# Designing a minibinder against a Pseudomonas Knr4/Smi1-like protein

The surface this binder covers combines a patch of beta strands, bearing hydrophobic side chains and histidines, with neighbouring loops rich in aspartate and glutamate and an arginine on a nearby helix. It belongs to a Knr4/Smi1-like domain-containing protein from Pseudomonas, and the sequence shown may be just one domain of it.

Target sequence: MLPYLIESAPSLSAADINRFEQALDVGFPQAFRDFYLATNGGYIDDALNGNDLLLAGFVPIKHGRVPMEQAYRELVEDAPALAGKMPFAFDEGGNYFLLSLDGPDHGKIGLWIMDTEHYHEVAHDFSAFLDRLAG

Starting binder, 72 residues: MEALLRRAERILEEEPDAEKAFERIEDEIVRAIESGEVTREEAKAVVRRLSKEHPQPQNMEPKWMLMMFLSQ

Predicted complex (target, then binder):
């Protein structure tokens, strides 16, 4: 199920996502690709009174003031151990939801709490993540 | 659930230590569920509203942990 997002960035082509994958030598899960092809980032509509993940929005690819490419570079610069974990969404406090893209954890979703530096497992894959977001 | 939300907000006003405040809020939520005052889904709605209305960064991890607890 797709959340209703406002202020989404311009639409992506499959080629846009392919280029991002190639630049990082990673493979996004199909559900993640499908989501970003349908809606490129944006904010949860405030009229919905929140969600079970306390999620505020999704980071756009290619576009926006801080696209996912830049968010990833800055994350790994600040916390090198998070290499291979893609920041695709954020909570009300600015903490990142991360998609694991390497190793045996490929596809798993976690939450990185910046001020305590705690990592919490959230969902076993992106589809399960969206189910939790829907409530 | 409005009554539960107001009790939680009162705890936040009275207790400056976020960890202690959310321990007390969890206790209130558990009691409210056990007494039938709210359903588990209504309790989750209270935590979501606390997130929106009291977004201080130090409060985020306890609120998230509460949501995980309620989602089990």

The binder meets the target mainly through helices 3 and 4. All structures and changes in binding described here are computed, and none is measured. Each mutant is built on and compared with the template, the best design so far. Residues are the binder's unless marked as the target's.

1. In helix 4, M60 rests against target L54, D91, E92 and G93, while P57 grazes target D115 and S71 grazes target R132. Would P57Y+M60W+S71Y be a step backward for this binder? Yes, predicted binding worsens, and the starting design remains the template. The mutant has no reliable modelled pose. Three large aromatic side chains may crowd the interface, but their effects cannot be separated.

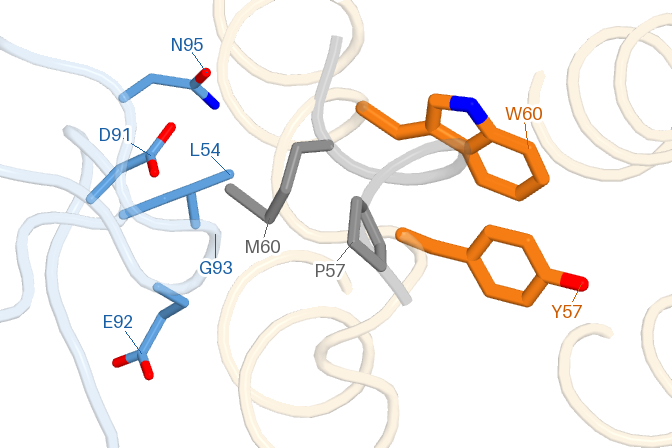
M60W and P57Y overlaid on the template's pose near target L54, D91, E92 and N95, with old side chains gray, new ones orange and target residues blue. These views use one predicted model apiece and draw its polar contacts as dashes; only those that persist from model to model count as bonds in the text.

2. W64 in helix 4 lies on the target's strand residues L111, H120 and V122, and M68 leans on target R132. Tighter or looser binding after W64N+M68W? Looser, by prediction, so the template stays. No dependable pose emerges. A small polar asparagine probably covers the strand patch poorly, though the added bulk at 68 could also contribute.

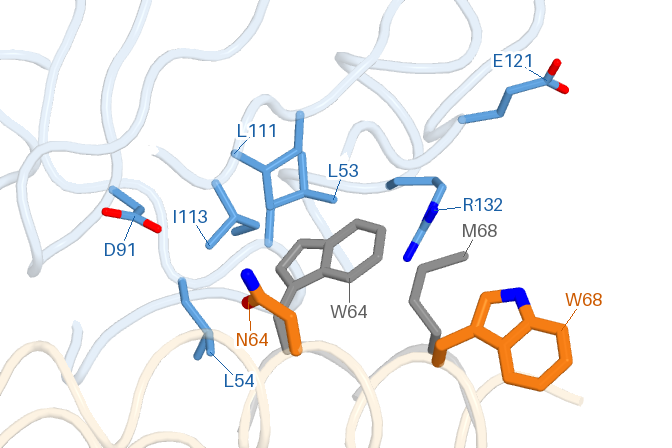
W64N+M68W overlaid on the template's pose, with target L53, L111, I113 and R132.

3. K63 in helix 4 only brushes target L54, while W64 covers target L111, H120 and V122. Is K63L+W64F a gain-of-affinity pair of substitutions? Yes, predicted affinity improves greatly, and this mutant becomes the template. Both new residues keep their predecessors' partners, and M60 loses its contact with target L54, so the contacts do not explain the gain. Phenylalanine may fit the patch more comfortably, or leucine may suit a nonpolar neighbour better than lysine does.

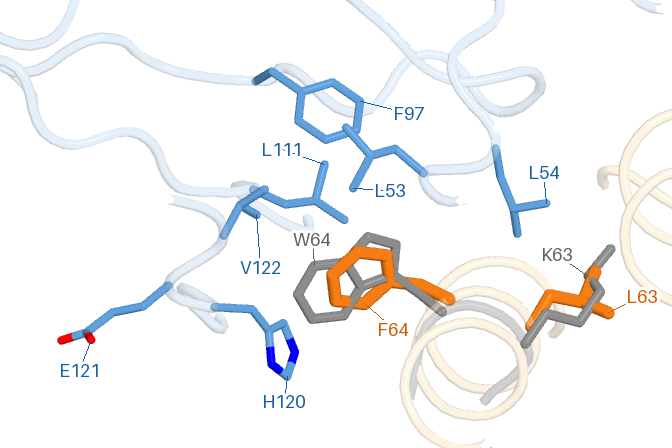
W64F and K63L with target L54, L111, H120 and V122.

4. K52 in helix 3 forms salt bridges with target D46 and E92. In helix 4, E61 hydrogen-bonds to target T116, H118 and H120, and M65 skims target H120. What does K52M+E61K+M65G do to the strength of the complex? It weakens the modelled complex greatly and is discarded. No pose can be trusted, but the chemistry suggests several costs: methionine cannot form salt bridges, lysine cannot accept glutamate's hydrogen bonds, and glycine tends to destabilize helices.

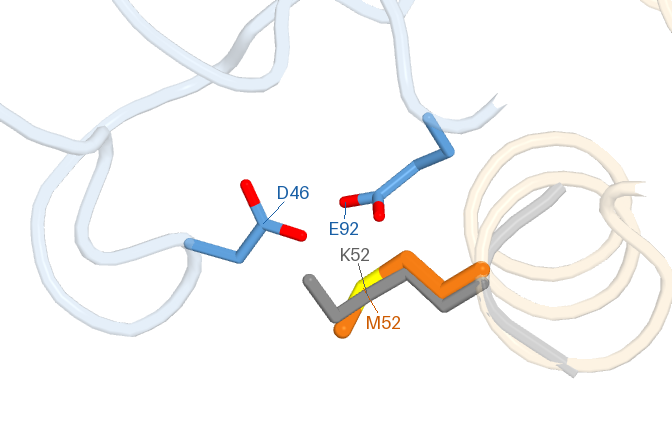
K52M overlaid on the template's pose beside target D46 and E92.

5. P57 makes slight contact with target D115, and further along helix 4, M68 sits against target L53 and R132. How would P57H+M68H change the binder's engagement with the target? It sharply weakens predicted engagement, and the template is retained. The binder's placement becomes uncertain. Proline may help shape the start of the helix, and a histidine ring may fit poorly where flexible methionine lay.

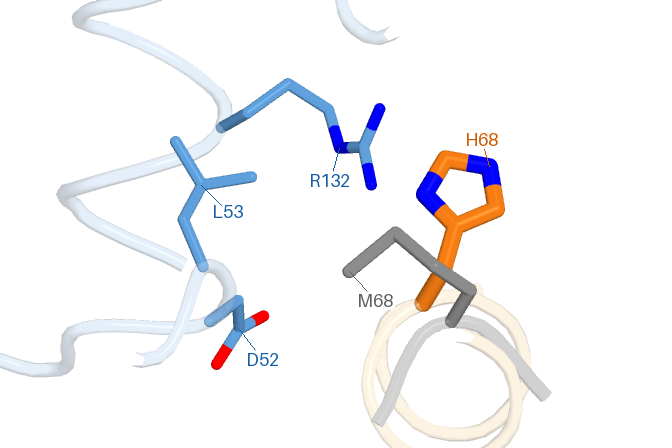
M68H overlaid on the template's pose, with target D52, L53 and R132.

6. K44 and R48 in helix 3 both form salt bridges with target D52, and R48 also hydrogen-bonds to the backbone of target G50 and N51. M67 in helix 4 touches target D52 and L54. Could K44N+R48I+M67N give the binder a tighter hold on the target? No, the computed hold is far looser, and the mutant is dropped. It has no convincing pose, plausibly because two positive charges and a nonpolar contact are withdrawn from the same acidic loop.

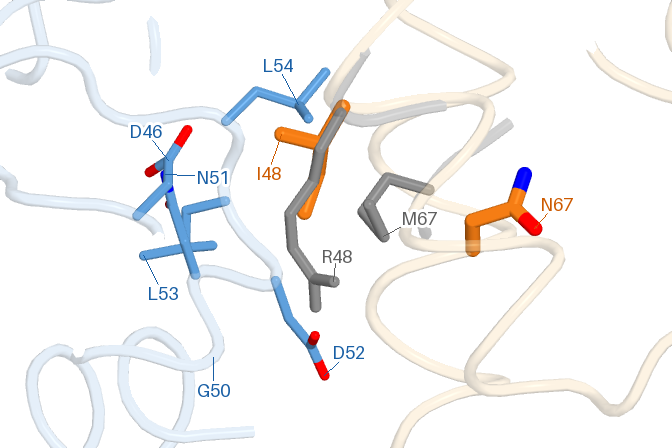
R48I and M67N overlaid on the template's pose along target G50, N51, D52 and L54.

7. Along helix 4, M60 contacts target D91 and G93, L63 grazes target L54, and M67 lies against target D52 and L54. Would M60V+L63R+M67Y set this binder back? Yes, predicted binding worsens greatly, so the template stands. Without a reliable pose, the cause is conjecture. Valine is short and less suited to helices, arginine puts charge near a leucine, and tyrosine may be too bulky.

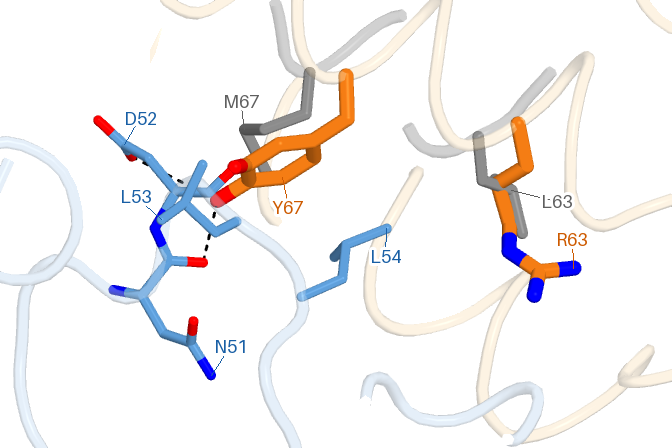
M67Y and L63R with target N51, D52, L53 and L54.

8. K52 pairs with target D46 and E92. P55, in the loop between helices 3 and 4, rests on target E92, and M60 meets target D91 and G93. Tighter or looser binding after K52H+P55Y+M60S? Looser in the prediction, and nothing is carried forward. H52 hydrogen-bonds to target E92, Y55 lies on target E92 and G93, and S60 hydrogen-bonds to target N95. These contacts apparently fail to repay the lost salt bridges and methionine packing.

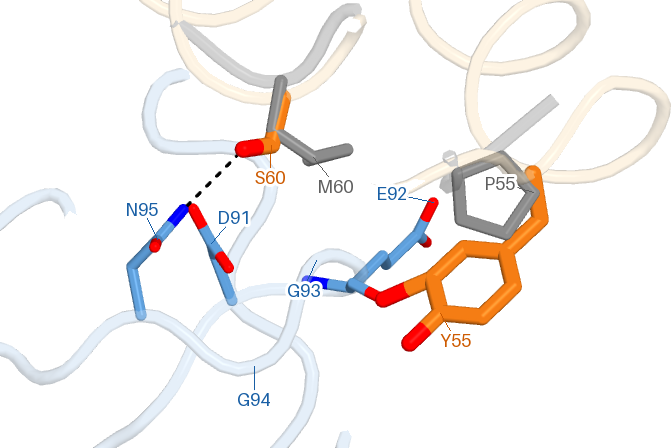
M60S and P55Y with target D91, E92, G93 and N95.

9. Q58 and P62 in helix 4 have no lasting contact with the target, while M68 touches target L53 and R132. Does Q58R+P62I+M68D bring a gain of affinity? Yes, predicted affinity improves, and this mutant becomes the template. D68 forms a salt bridge with target R132, R58 just reaches target D115, and I62 stays off the interface. Elsewhere, P55 gains a backbone hydrogen bond with target G93, P57 meets target M114, and M60 regains target L54. The charge pair may help, and removing a proline from within helix 4 may seat it better, but no substitution can claim the credit alone.

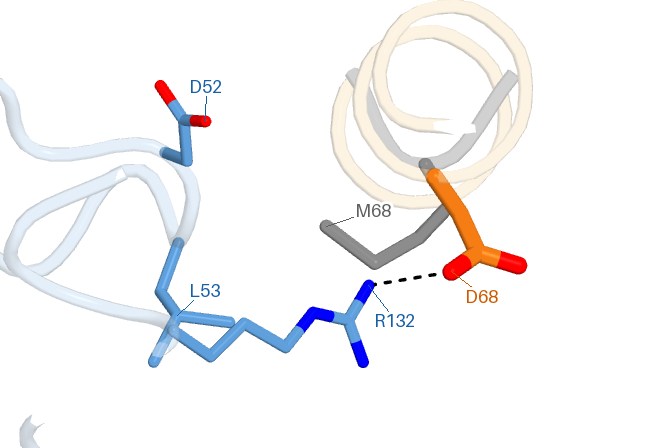
M68D with target D52, L53 and R132.

10. K44 pairs with target D52, which S71 only brushes. P55 rests on target E92 and shares a backbone hydrogen bond with target G93. What does K44A+P55A+S71A do to the strength of the complex? It weakens the predicted complex and is set aside. A44 and A71 make no steady contact, and A55 keeps target E92 but loses the backbone bond. The missing salt bridge and a more flexible loop are both plausible causes.

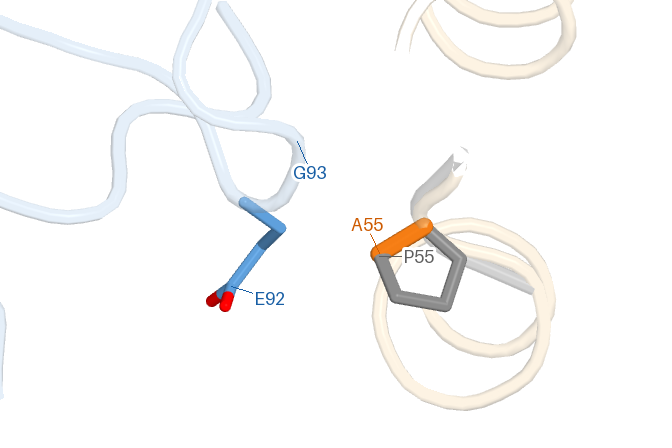
P55A beside target E92 and G93.

11. A21 in helix 2 lies off the interface, and D68 forms a salt bridge with target R132. How would A21K+D68Q change the binder's engagement with the target? It leaves predicted engagement about the same, and the template is kept. K21 finds no partner on the target, and Q68 hydrogen-bonds to target R132, which F64 no longer touches. A neutral polar residue seems able to stand in for the charge at 68.

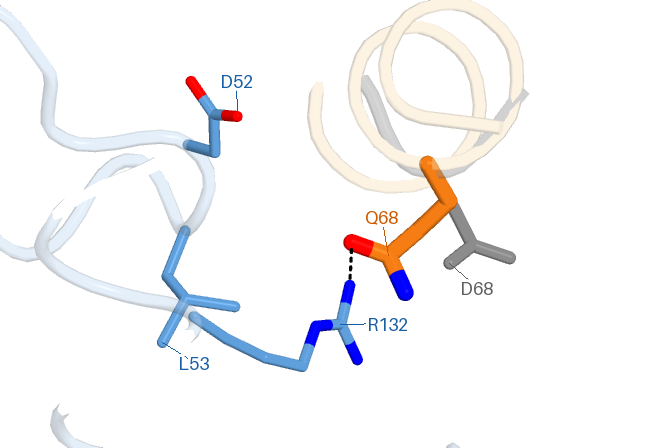
D68Q with target D52, L53 and R132.

12. F64 covers target L111, H120, V122 and R132, M65 leans on target H120, and M67 meets target D52 and L54. Could F64L+M65F+M67S give the binder a tighter hold? No, a much looser hold is predicted, and the template stays. L64 trades the strand patch for target L53, F65 still touches target H120, and S67 hydrogen-bonds to the backbone of target D52. R48 also loses its salt bridge to target D52, and E61 its bond to target T116. Shrinking two hydrophobic side chains probably unsettles the wider interface.

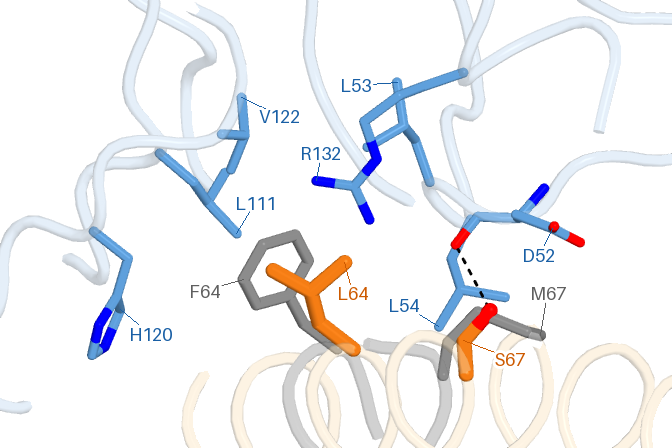
F64L and M67S with target D52, L53, L111, H120 and V122.

13. E26 in helix 2 has no regular partner on the target, and M65 lies against target H120. Would E26K+M65L be a step backward? No, predicted binding more or less stands still, and the template is unchanged. L65 keeps the contact with target H120, and K26 remains off the interface. Leucine appears to supply the same nonpolar surface as methionine here.

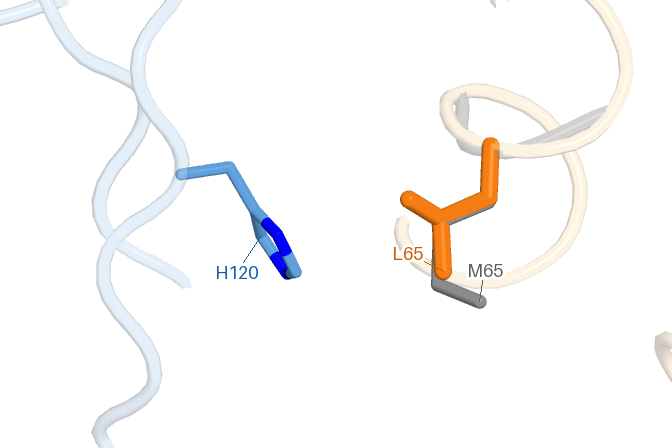
M65L beside target H120.

14. A21 is clear of the target, M65 touches target H120, and D68 pairs with target R132. Tighter or looser binding after A21K+M65L+D68Q? Neither, really, in the prediction, so the template remains. L65 holds its place on target H120, and R58 gains contact with target T116. Q68 now only grazes target E121 and R132, which again suggests that the salt bridge at 68 is dispensable.

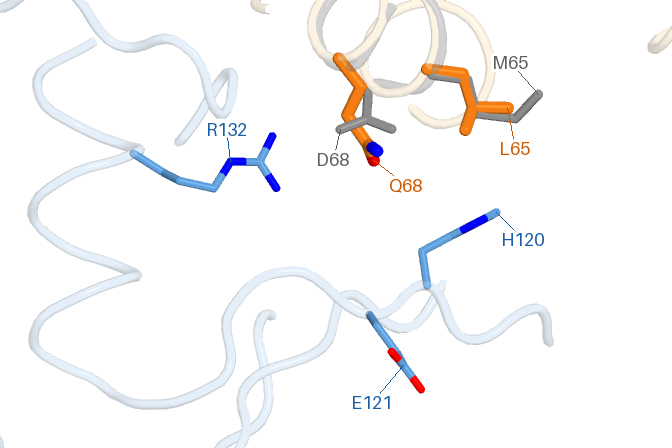
D68Q and M65L with target H120, E121 and R132.

15. M1, at the start of the chain, makes no steady contact with the target, while M65 rests on target H120. Is M1P+M65L a gain-of-affinity pair? No, computed affinity is essentially unchanged, and neither substitution is kept. P1 also stays off the interface, and L65 again meets target H120, as expected of a conservative exchange.

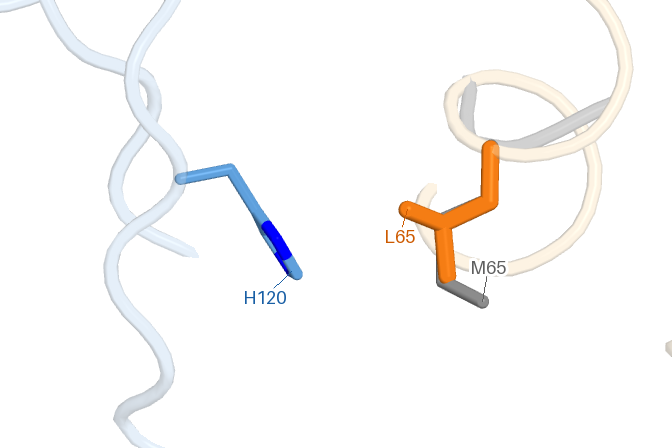
M65L with target H120.

16. S51 in helix 3 sits against target L54, F64 spans target L111, H120, V122 and R132, and S71 skims target D52. What does S51N+F64Y+S71F do to the strength of the complex? It weakens the modelled complex greatly and is discarded. N51 keeps target L54, Y64 keeps the strand patch, and F71 takes over the contact with target R132. However, R48 loses its packing on target L54 and its bond to the backbone of target N51, and K52 no longer lies against target E92. Tyrosine's hydroxyl may be costly to bury, or the larger residues at 51 and 71 may displace the helices.

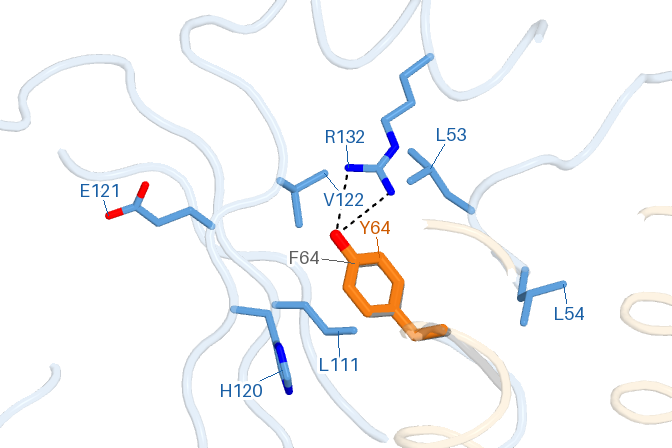
F64Y with target L111, H120, V122 and R132.

17. R48 pairs with target D52, touches target L54 and bonds to the backbone of target G50 and N51. P55 engages target E92 and G93, and F64 covers the strand patch. How would R48K+P55I+F64M change the binder's engagement with the target? Predicted engagement weakens greatly, and the template stands. K48 keeps the salt bridge but loses target N51, I55 loses the backbone bond to target G93, and M64 retains only target L111. Preserving charge or hydrophobicity seems insufficient when the shapes differ.

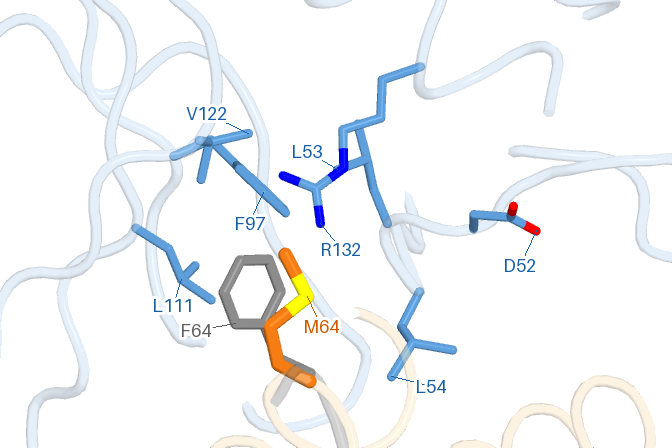
F64M with target F97, L111, V122 and R132.

18. K52 forms salt bridges with target D46 and E92, and F64 lies on target L111, H120, V122 and R132. Could K52I+F64L tighten the binder's hold? No, the expected hold is far looser, and the mutant is dropped. I52 scarcely reaches the two acids, while L64 contacts target L53, L111 and H120 but loses target V122 and R132. Lost charge pairing and poorer coverage of the patch may both contribute.

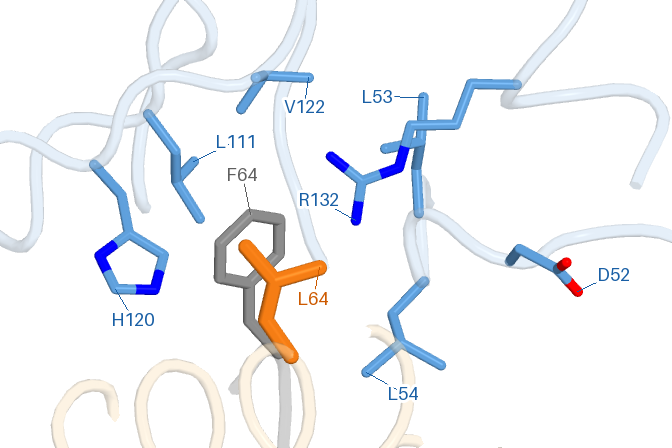
F64L with target L53, L111, H120 and V122.

19. E26 is off the interface, L63 brushes target L54, and D68 pairs with target R132. Would E26R+L63Y+D68Q be a step backward for this binder? Yes, predicted binding worsens, and the template is kept. R26 makes no steady contact, Y63 still only brushes target L54, and Q68 hydrogen-bonds to target R132. Elsewhere, V47 loses target L54, R48 its bond to target N51, and P55 its bond to target G93. Since D68Q and a lysine at 26 are tolerated in other mutants, the bulky tyrosine is the likeliest cause.

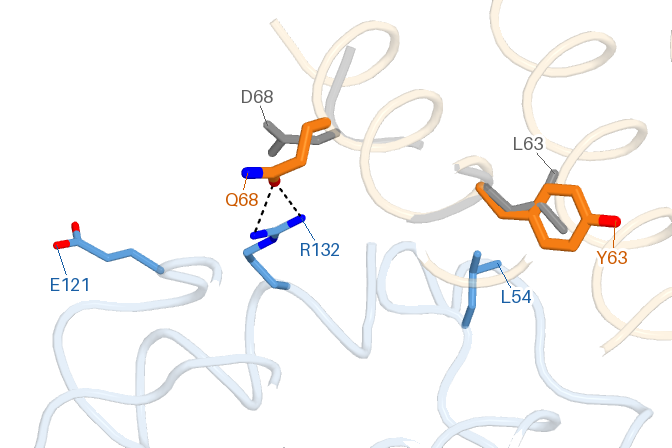
D68Q and L63Y with target L54, E121 and R132.

The best design overall is mutant 9, which carries Q58R+P62I+K63L+W64F+M68D relative to the start. It is predicted to bind far better than the starting design, and its interface is modelled with confidence.

Final sequence: MEALLRRAERILEEEPDAEKAFERIEDEIVRAIESGEVTREEAKAVVRRLSKEHPQPRNMEILFMLMDFLSQ

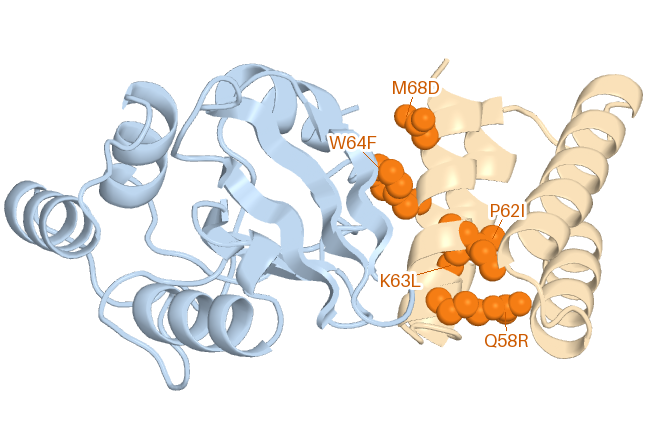
The final complex, with the target pale blue, the binder pale orange and side chains that differ from the start as orange spheres.

What does this target want from a binder? Every mutant combines substitutions, so preferences at single positions are inferences. Over the target's strand patch of L111, H120 and V122, the predictions favor phenylalanine at 64. It enters together with leucine at 63, and every mutant with leucine, methionine, tyrosine or asparagine at 64 fares worse than its template. Around it, the favored design keeps glutamate at 61 to bond with target T116, H118 and H120, and methionines at 60 and 67 to lie against target L54 and the acidic loops.

Facing those loops, the predictions favor positive charge on helix 3: K44 and R48 for target D52, and K52 for target D46 and E92. Arginine at 48 also bonds to the target's backbone, as does the backbone of proline at 55. The favored design retains proline at 57 but has isoleucine in place of proline at 62, along with arginine at 58. There is some freedom at 65, for methionine or leucine, and at 68, for aspartate or glutamate near target R132.

The predictions argue against stripping charge from helix 3, reversing it at 61, replacing the prolines at 55 and 57, shortening the methionines at 60 and 67, or putting bulky aromatic rings at 60, 63, 67, 68 or 71.